User: The target is an RNA-binding protein from Clostridia.

Target sequence: MTGKLALSKAGHDKDKLYLIVKEEQDMVYLADGRKRGLLNPKKKNRRHIQVIHEGVSEEELERFFQNPAWADTQIRERIELFNRRMKPE

Starting minibinder: MKDPEKLIKEKAKEMKDQLKPLGRSGLSEERAALAAYILFDLLVRRARRAMGGDEKLTKKLKKKLMKVIKKMMSQKVTELVKKKIAKS

Here is the predicted structure of the unmutated complex.
């Protein structure tokens, strides 16, 4: 699931979207390109997120570490692109 | 035929280049360790696939990347990364 988007299902950040930057057995690391940038990801239990089958490849994610400020912009744009497709006009 | 020694050297160079901004960012040791751990995992998984899942070559790669972390990061950050790898 690394590189896919995730929707928070619980907690203070319920309904917020993130990019999954790492998966462990029961936990995931999440970045939003804002308060939780690539270098400051949020850790959540995987039971508290819904995986969305869109995002970035692992190759793209590797390139994010070459320029974290640019990466945070990319993460914000991918989340916004998904939000626009989900909202009817 | 793909040369696994060349691939290992390339991933080590990538790690070194990507750790430079991390060491200069002013991150706390815990944040730096988490970022280095995530990068380590990404590089290993991609290279392991390219090496056909060869366990011996993957172990060699992991050792090389850990040497890069030891060289580029503080002793405290390196120990934190090792702990994260061991818990994963």
């Amino acid at each position: 699931m690394t590189g896919k988007l995730a929707l928070s299902k619980a907690g203070h950040d319920k309904d917020k979207l993130y990019l999954i930057v790492k998966e462990e057995q029961d936990m995931v690391y999440l970045a939003d390109g804002r308060k939780r940038g690539l270098l400051n990801p949020k850790k959540k239990n995987r039971r508290h997120i819904q995986v969305i089958h869109e995002g970035v490849s692992e190759e793209e994610l590797e390139r994010f570490f070459q320029n974290p400020a640019w990466a945070d912009t990319q993460i914000r744009e991918r989340i916004e692109l998904f939000n626009r497709r989900m909202k009817p006009e | 035929m793909k040369d696994p020694e060349k691939l290992i050297k390339e991933k080590a160079k990538e790690m070194k280049d990507q750790l430079k901004p991390l060491g200069r960012s002013g991150l706390s040791e815990e944040r730096a360790a988490l970022a280095a751990y995530i990068l380590f995992d990404l590089l290993v998984r991609r290279a392991r696939r390219a090496m056909g899942g060869d366990e011996k070559l993957t172990k060699k790669l992991k050792k090389k990347l850990m040497k890069v972390i030891k060289k580029m990061m503080s002793q405290k950050v390196t120990e934190l990364v090792k702990k994260k790898i061991a818990k994963s």

All structures and binding outcomes here are a model's predictions, not measurements.

Binder L39, in helix 2, rests against target F65. What does L39T do?

Reply: The variant is predicted to bind more weakly, so the starting sequence remains the working design. The model cannot place it reliably on the target. Threonine's polar, beta-branched side chain may suit neither the helix nor the neighbouring aromatic ring.

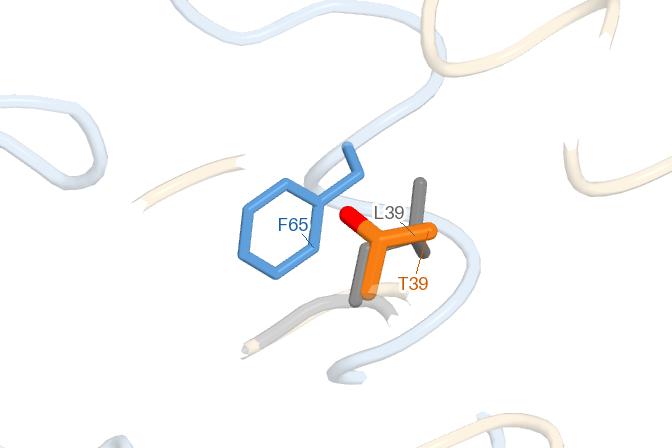
L39T overlaid on the earlier pose near target F65, with the old side chain gray, the new one orange and target residues blue. Dashes in these pictures mark polar contacts in a single prediction; the discussion ignores those that don't recur across predictions.

User: Binder R31, in helix 2, lies against target N40 and hydrogen-bonds to it. How does R31Q fare?

Reply: Predicted binding is about unchanged, and R31 stays. Glutamine only grazes target L39 and N40, and binder L42 loses its contact with target F65. A neutral polar residue seems tolerable in this setting, despite the lighter contact.

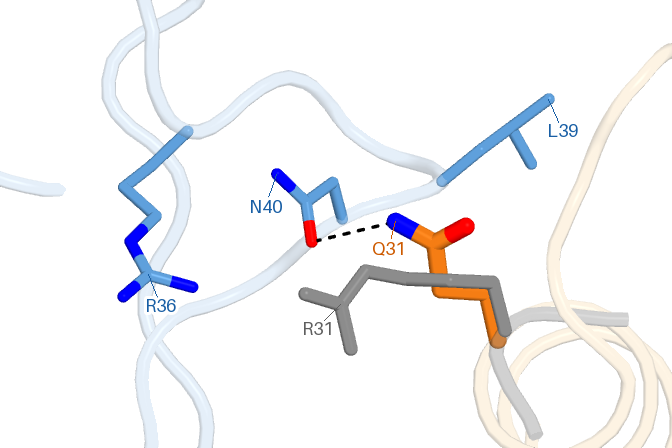
R31Q with target R36, L39 and N40.

User: In helix 1, binder L22 sits against target L39. What about L22Y?

Reply: It ranks lower and is dropped. No dependable bound arrangement emerges, but tyrosine's larger ring and hydroxyl may fit poorly in a space suited to an aliphatic side chain.

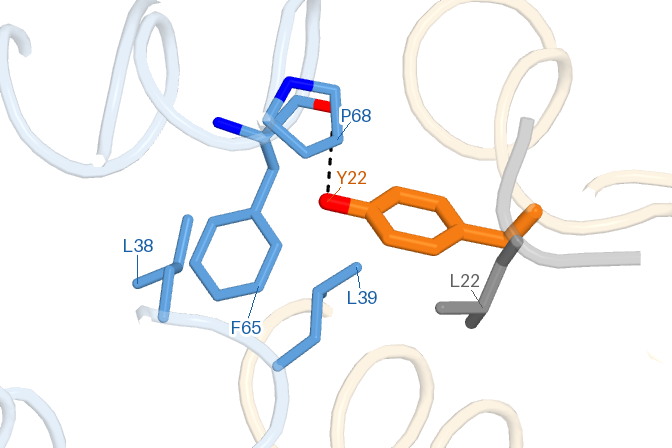
L22Y with target L38, L39, F65 and P68.

User: What if binder R31, the hydrogen-bond partner of target N40, gets the replacement R31F?

Reply: Predicted binding is reduced, so arginine remains. The variant's placement is uncertain. A phenyl ring carries no charge and cannot reproduce arginine's hydrogen bond, and either difference could matter.

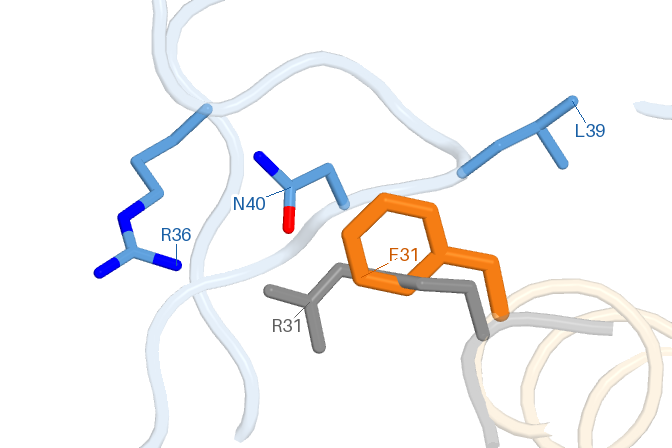
R31F beside target R36, L39 and N40.

User: Binder R49, in helix 2, forms a salt bridge with target E58. How does R49H compare?

Reply: It is predicted to bind worse and is not kept. The model settles on no clear pose. Histidine is shorter and mostly uncharged at neutral pH, so it probably cannot maintain the salt bridge.

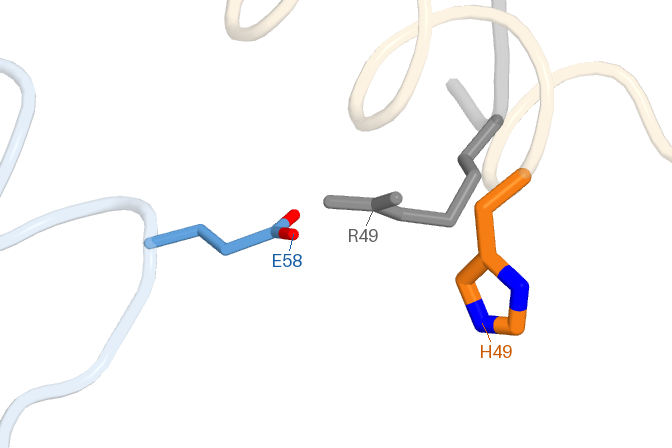
R49H with target E58.

User: Binder S25, in helix 1, has no consistent contact with the target. What happens with S25A?

Reply: Predicted binding is improved, and S25A enters the working design. Alanine lightly brushes target L39. It favors helices more than serine does and presents a nonpolar surface to that leucine, so the gain may reflect local helix stability as well as contact.

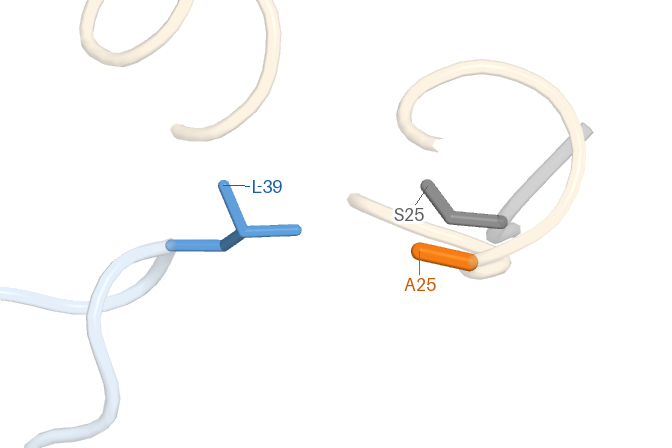
S25A with target L39.

User: Binder Q18, in helix 1, hydrogen-bonds to the backbone of target E62 and now touches target F65 and Q66. What does Q18R do?

Reply: The two rank about level, so the working design keeps Q18. Arginine preserves those interactions and adds packing against target E62. Both side chains can donate a hydrogen bond to the backbone, which may matter more here than charge.

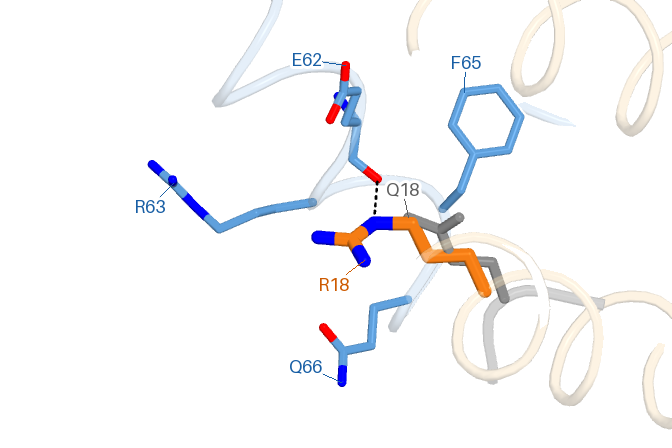
Q18R with target E62, R63, F65 and Q66.

User: And R31E, where the binder's arginine contacts and hydrogen-bonds to target N40?

Reply: That variant is predicted to bind far more weakly and is discarded. Its contacts cannot be read with confidence. Glutamate is close in size to the glutamine tolerated earlier, which points to negative charge as the likely problem.

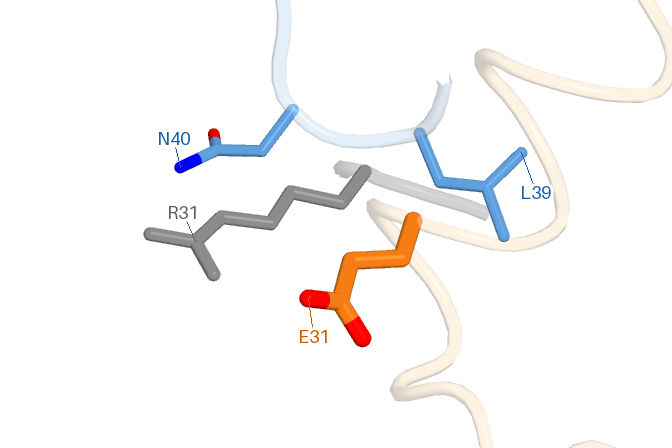
R31E with target L39 and N40.

User: Binder L43, in helix 2, leans on target E62. How does the L43E trial turn out?

Reply: Predicted binding is greatly reduced, and leucine stays. There is no trustworthy pose to inspect, but a carboxylate here would probably repel target E62 while giving up leucine's nonpolar packing.

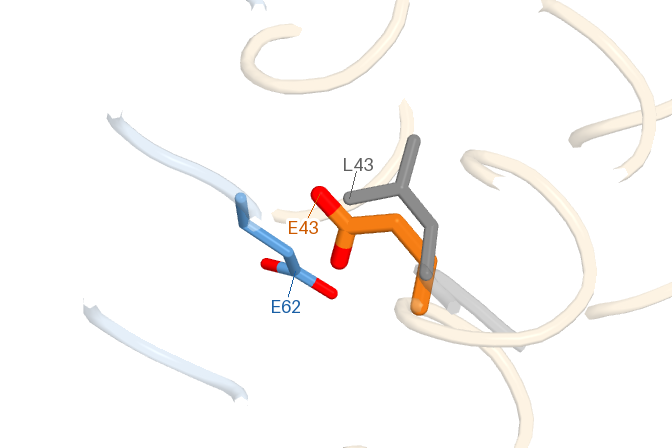
L43E with target E62.

User: Binder L27, in the loop between helices 1 and 2, nestles against target L39. What comes of L27Y?

Reply: It ranks far lower, so L27 is retained. The model finds no convincing complex. The bulkier tyrosine may disrupt the fit between the two leucines or alter the shape of the loop.

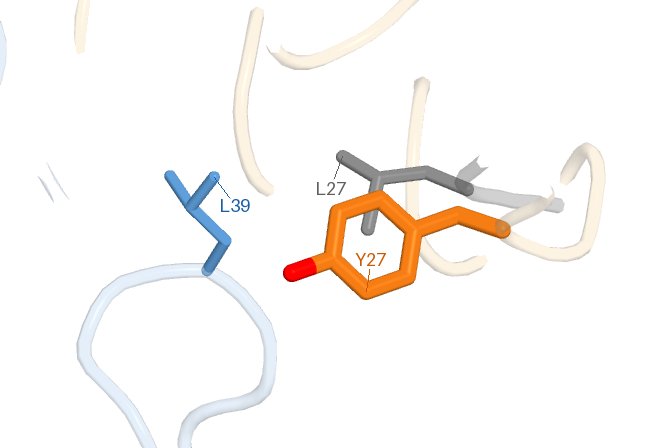
L27Y with target L39.

User: Binder I38, in helix 2, contacts target V21, K22 and F65. What is the effect of I38D?

Reply: The variant is predicted to bind much worse and is set aside. Its position on the target is unresolved. Burying a charge against target V21 and F65 would likely be costly, and the nearby target K22 apparently cannot compensate.

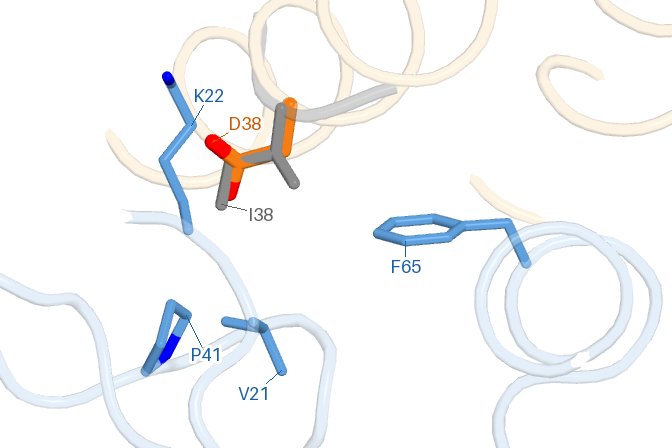
I38D overlaid on the earlier pose, with target V21, K22, P41 and F65.

User: Binder K11, in helix 1, makes a salt bridge with target E62. What about K11R?

Reply: It is predicted to bind more tightly, making the working design K11R/S25A. Arginine keeps the salt bridge, while binder Q18 loses its packing against target F65. The contacts alone do not explain the gain, though arginine's broad guanidinium group may pair with the carboxylate more favorably.

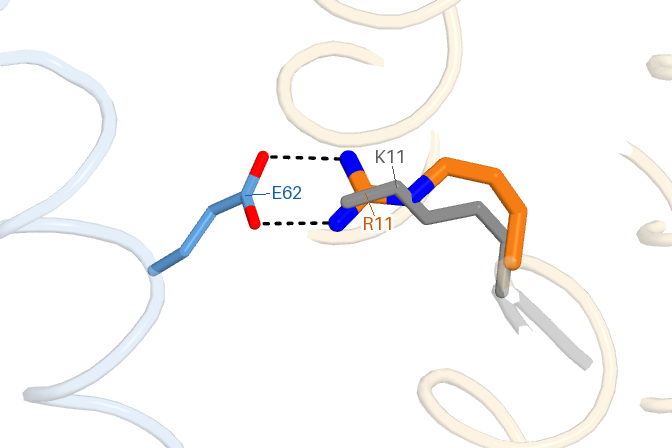
K11R with target E62.

User: Binder R31 still touches and hydrogen-bonds to target N40. How does R31Q fare in this working design?

Reply: Here it is inferior by the score, and R31 stays. Glutamine hydrogen-bonds to target N40 but lacks arginine's packing against it. Arginine's length or charge may contribute, although the earlier neutral result suggests that its advantage depends on the rest of the binder.

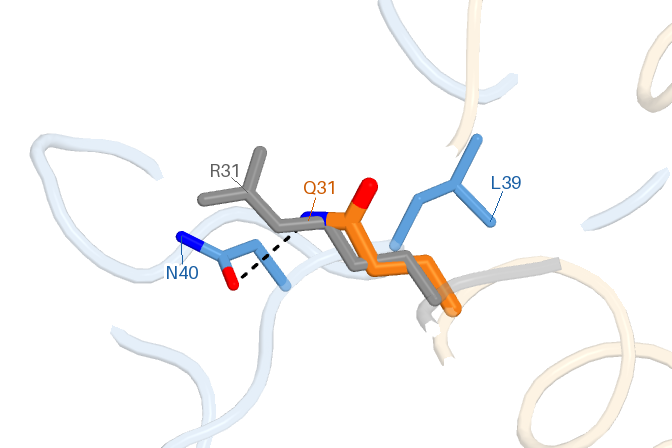
R31Q with target L39 and N40.

User: Binder A35, in helix 2, makes only glancing contact with target L39 and F65. What does A35N do?

Reply: Predicted binding is essentially unchanged, so A35 remains. Asparagine presses against target L39 and hydrogen-bonds to its backbone. Binder Q18, P21 and R31 gain contacts with target F65, P68 and L39, respectively, while binder L22 loses its packing against target L39, and binder L42 against target F65. The gains and losses may cancel.

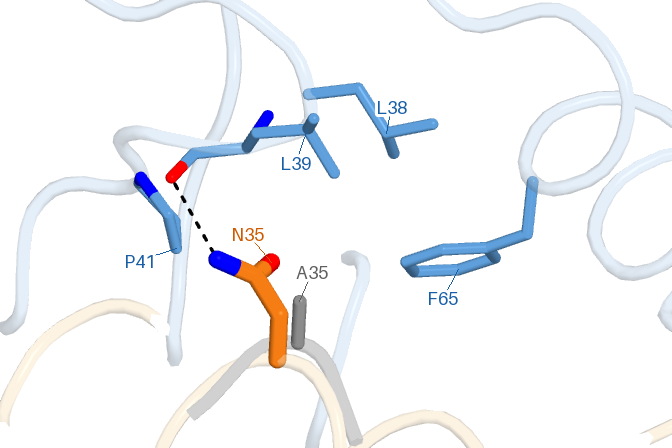
A35N with target L38, L39, P41 and F65.

User: Binder L39 still rests against target F65. What happens with L39A?

Reply: This variant is predicted to bind better, and the working design becomes K11R/S25A/L39A. Alanine still meets target F65, and binder D17, Q18 and P21 gain packing against target Q66, F65 and P68, respectively. A smaller side chain may let helix 1 settle closer. Unlike threonine, alanine makes that room while remaining nonpolar and favorable to a helix.

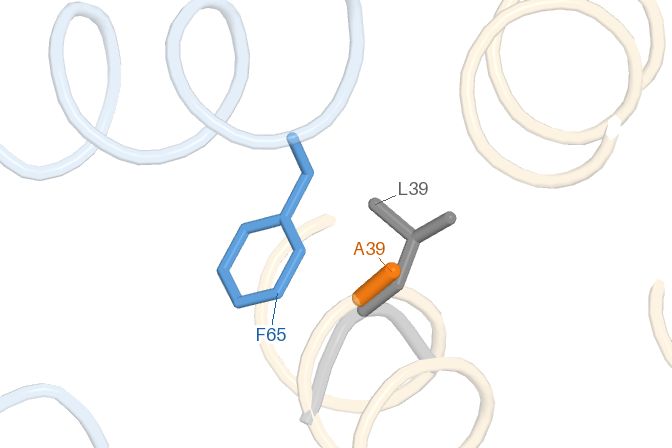
L39A with target F65.

User: Binder D41, in helix 2, lies alongside target K22 and forms a salt bridge with it. How does D41S compare?

Reply: Predicted binding is sharply reduced, so aspartate is kept. The model gives no reliable geometry for the complex. Short, neutral serine cannot form the salt bridge, suggesting that this charge pair is an important anchor.

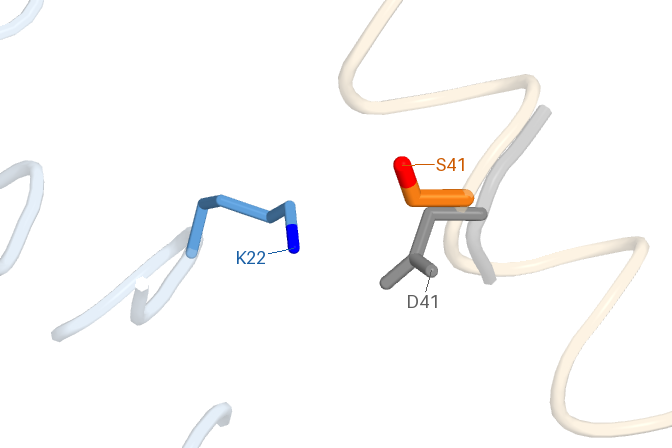
D41S with target K22.

User: Binder A35 still just skims target L39 and F65. What does A35N do in the present working design?

Reply: It ranks far lower and is rejected. No well-defined pose is available to show why. The binder's L39A is the only difference from the earlier A35N trial, so the two positions, a helical turn apart, appear coupled. A closer fit around binder A39 may leave no room for asparagine.

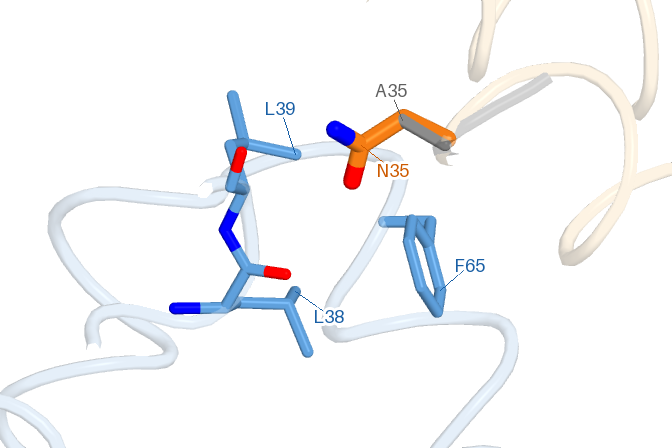
A35N overlaid on the earlier pose, with target L38, L39 and F65.

User: Binder L22 sits against target L39. What is the result of L22I?

Reply: It is superior by the score and joins the working design. Isoleucine touches target L39 and F65 only lightly, while binder P21 gains contact with target Q66. Shifting the branch point, without adding tyrosine's bulk, may help this part of helix 1 lie against the target.

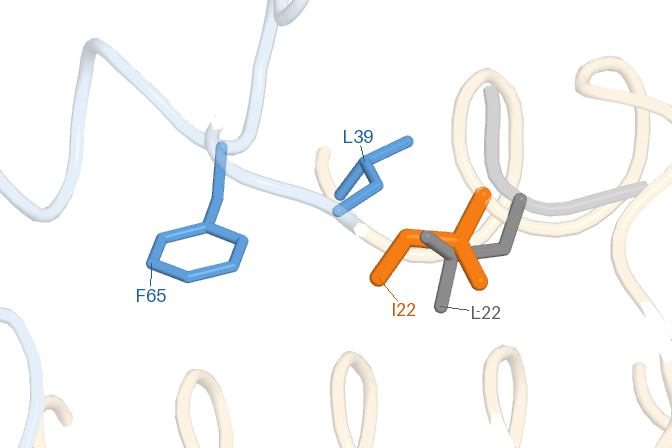
L22I with target L39 and F65.

User: Which design ranks highest overall?

Reply: K11R/L22I/S25A/L39A, which has a confidently modelled interface and is predicted to bind far more tightly than the start.

Its sequence: MKDPEKLIKERAKEMKDQLKPIGRAGLSEERAALAAYIAFDLLVRRARRAMGGDEKLTKKLKKKLMKVIKKMMSQKVTELVKKKIAKS

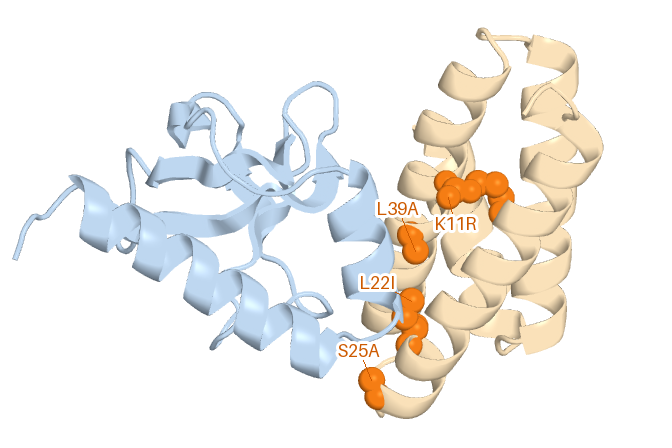
The whole final complex, with the target pale blue, the binder pale orange and side chains that differ from the start as orange spheres.

User: What does this target want from a binder?

Reply: The predictions favor a closely fitted nonpolar centre flanked by complementary charges. On helix 2, binder I38 covers target V21, K22 and F65, and a small alanine suits binder position 39. Binder L34, Y37 and L42 add packing, though no trial tests them. Near target L39, the favored binder residues are aliphatic: I22, A25, L27 and A35.

Around that centre, the predictions favor positive side chains facing target E58 and E62, supplied by binder R11 and R49 and the untested R45 and R46. They also favor acidic binder D41 opposite target K22, binder R31 at target N40, and a hydrogen-bond donor at binder position 18 for the backbone of target E62.

On the binder, they argue against negative charge at 31, 38 or 43, aromatic rings at 22, 27 or 31, threonine at 39, and giving up the salt bridges at 41 or 49. Replacements that look harmless in one setting, such as R31Q and A35N, can reduce predicted binding once other positions change.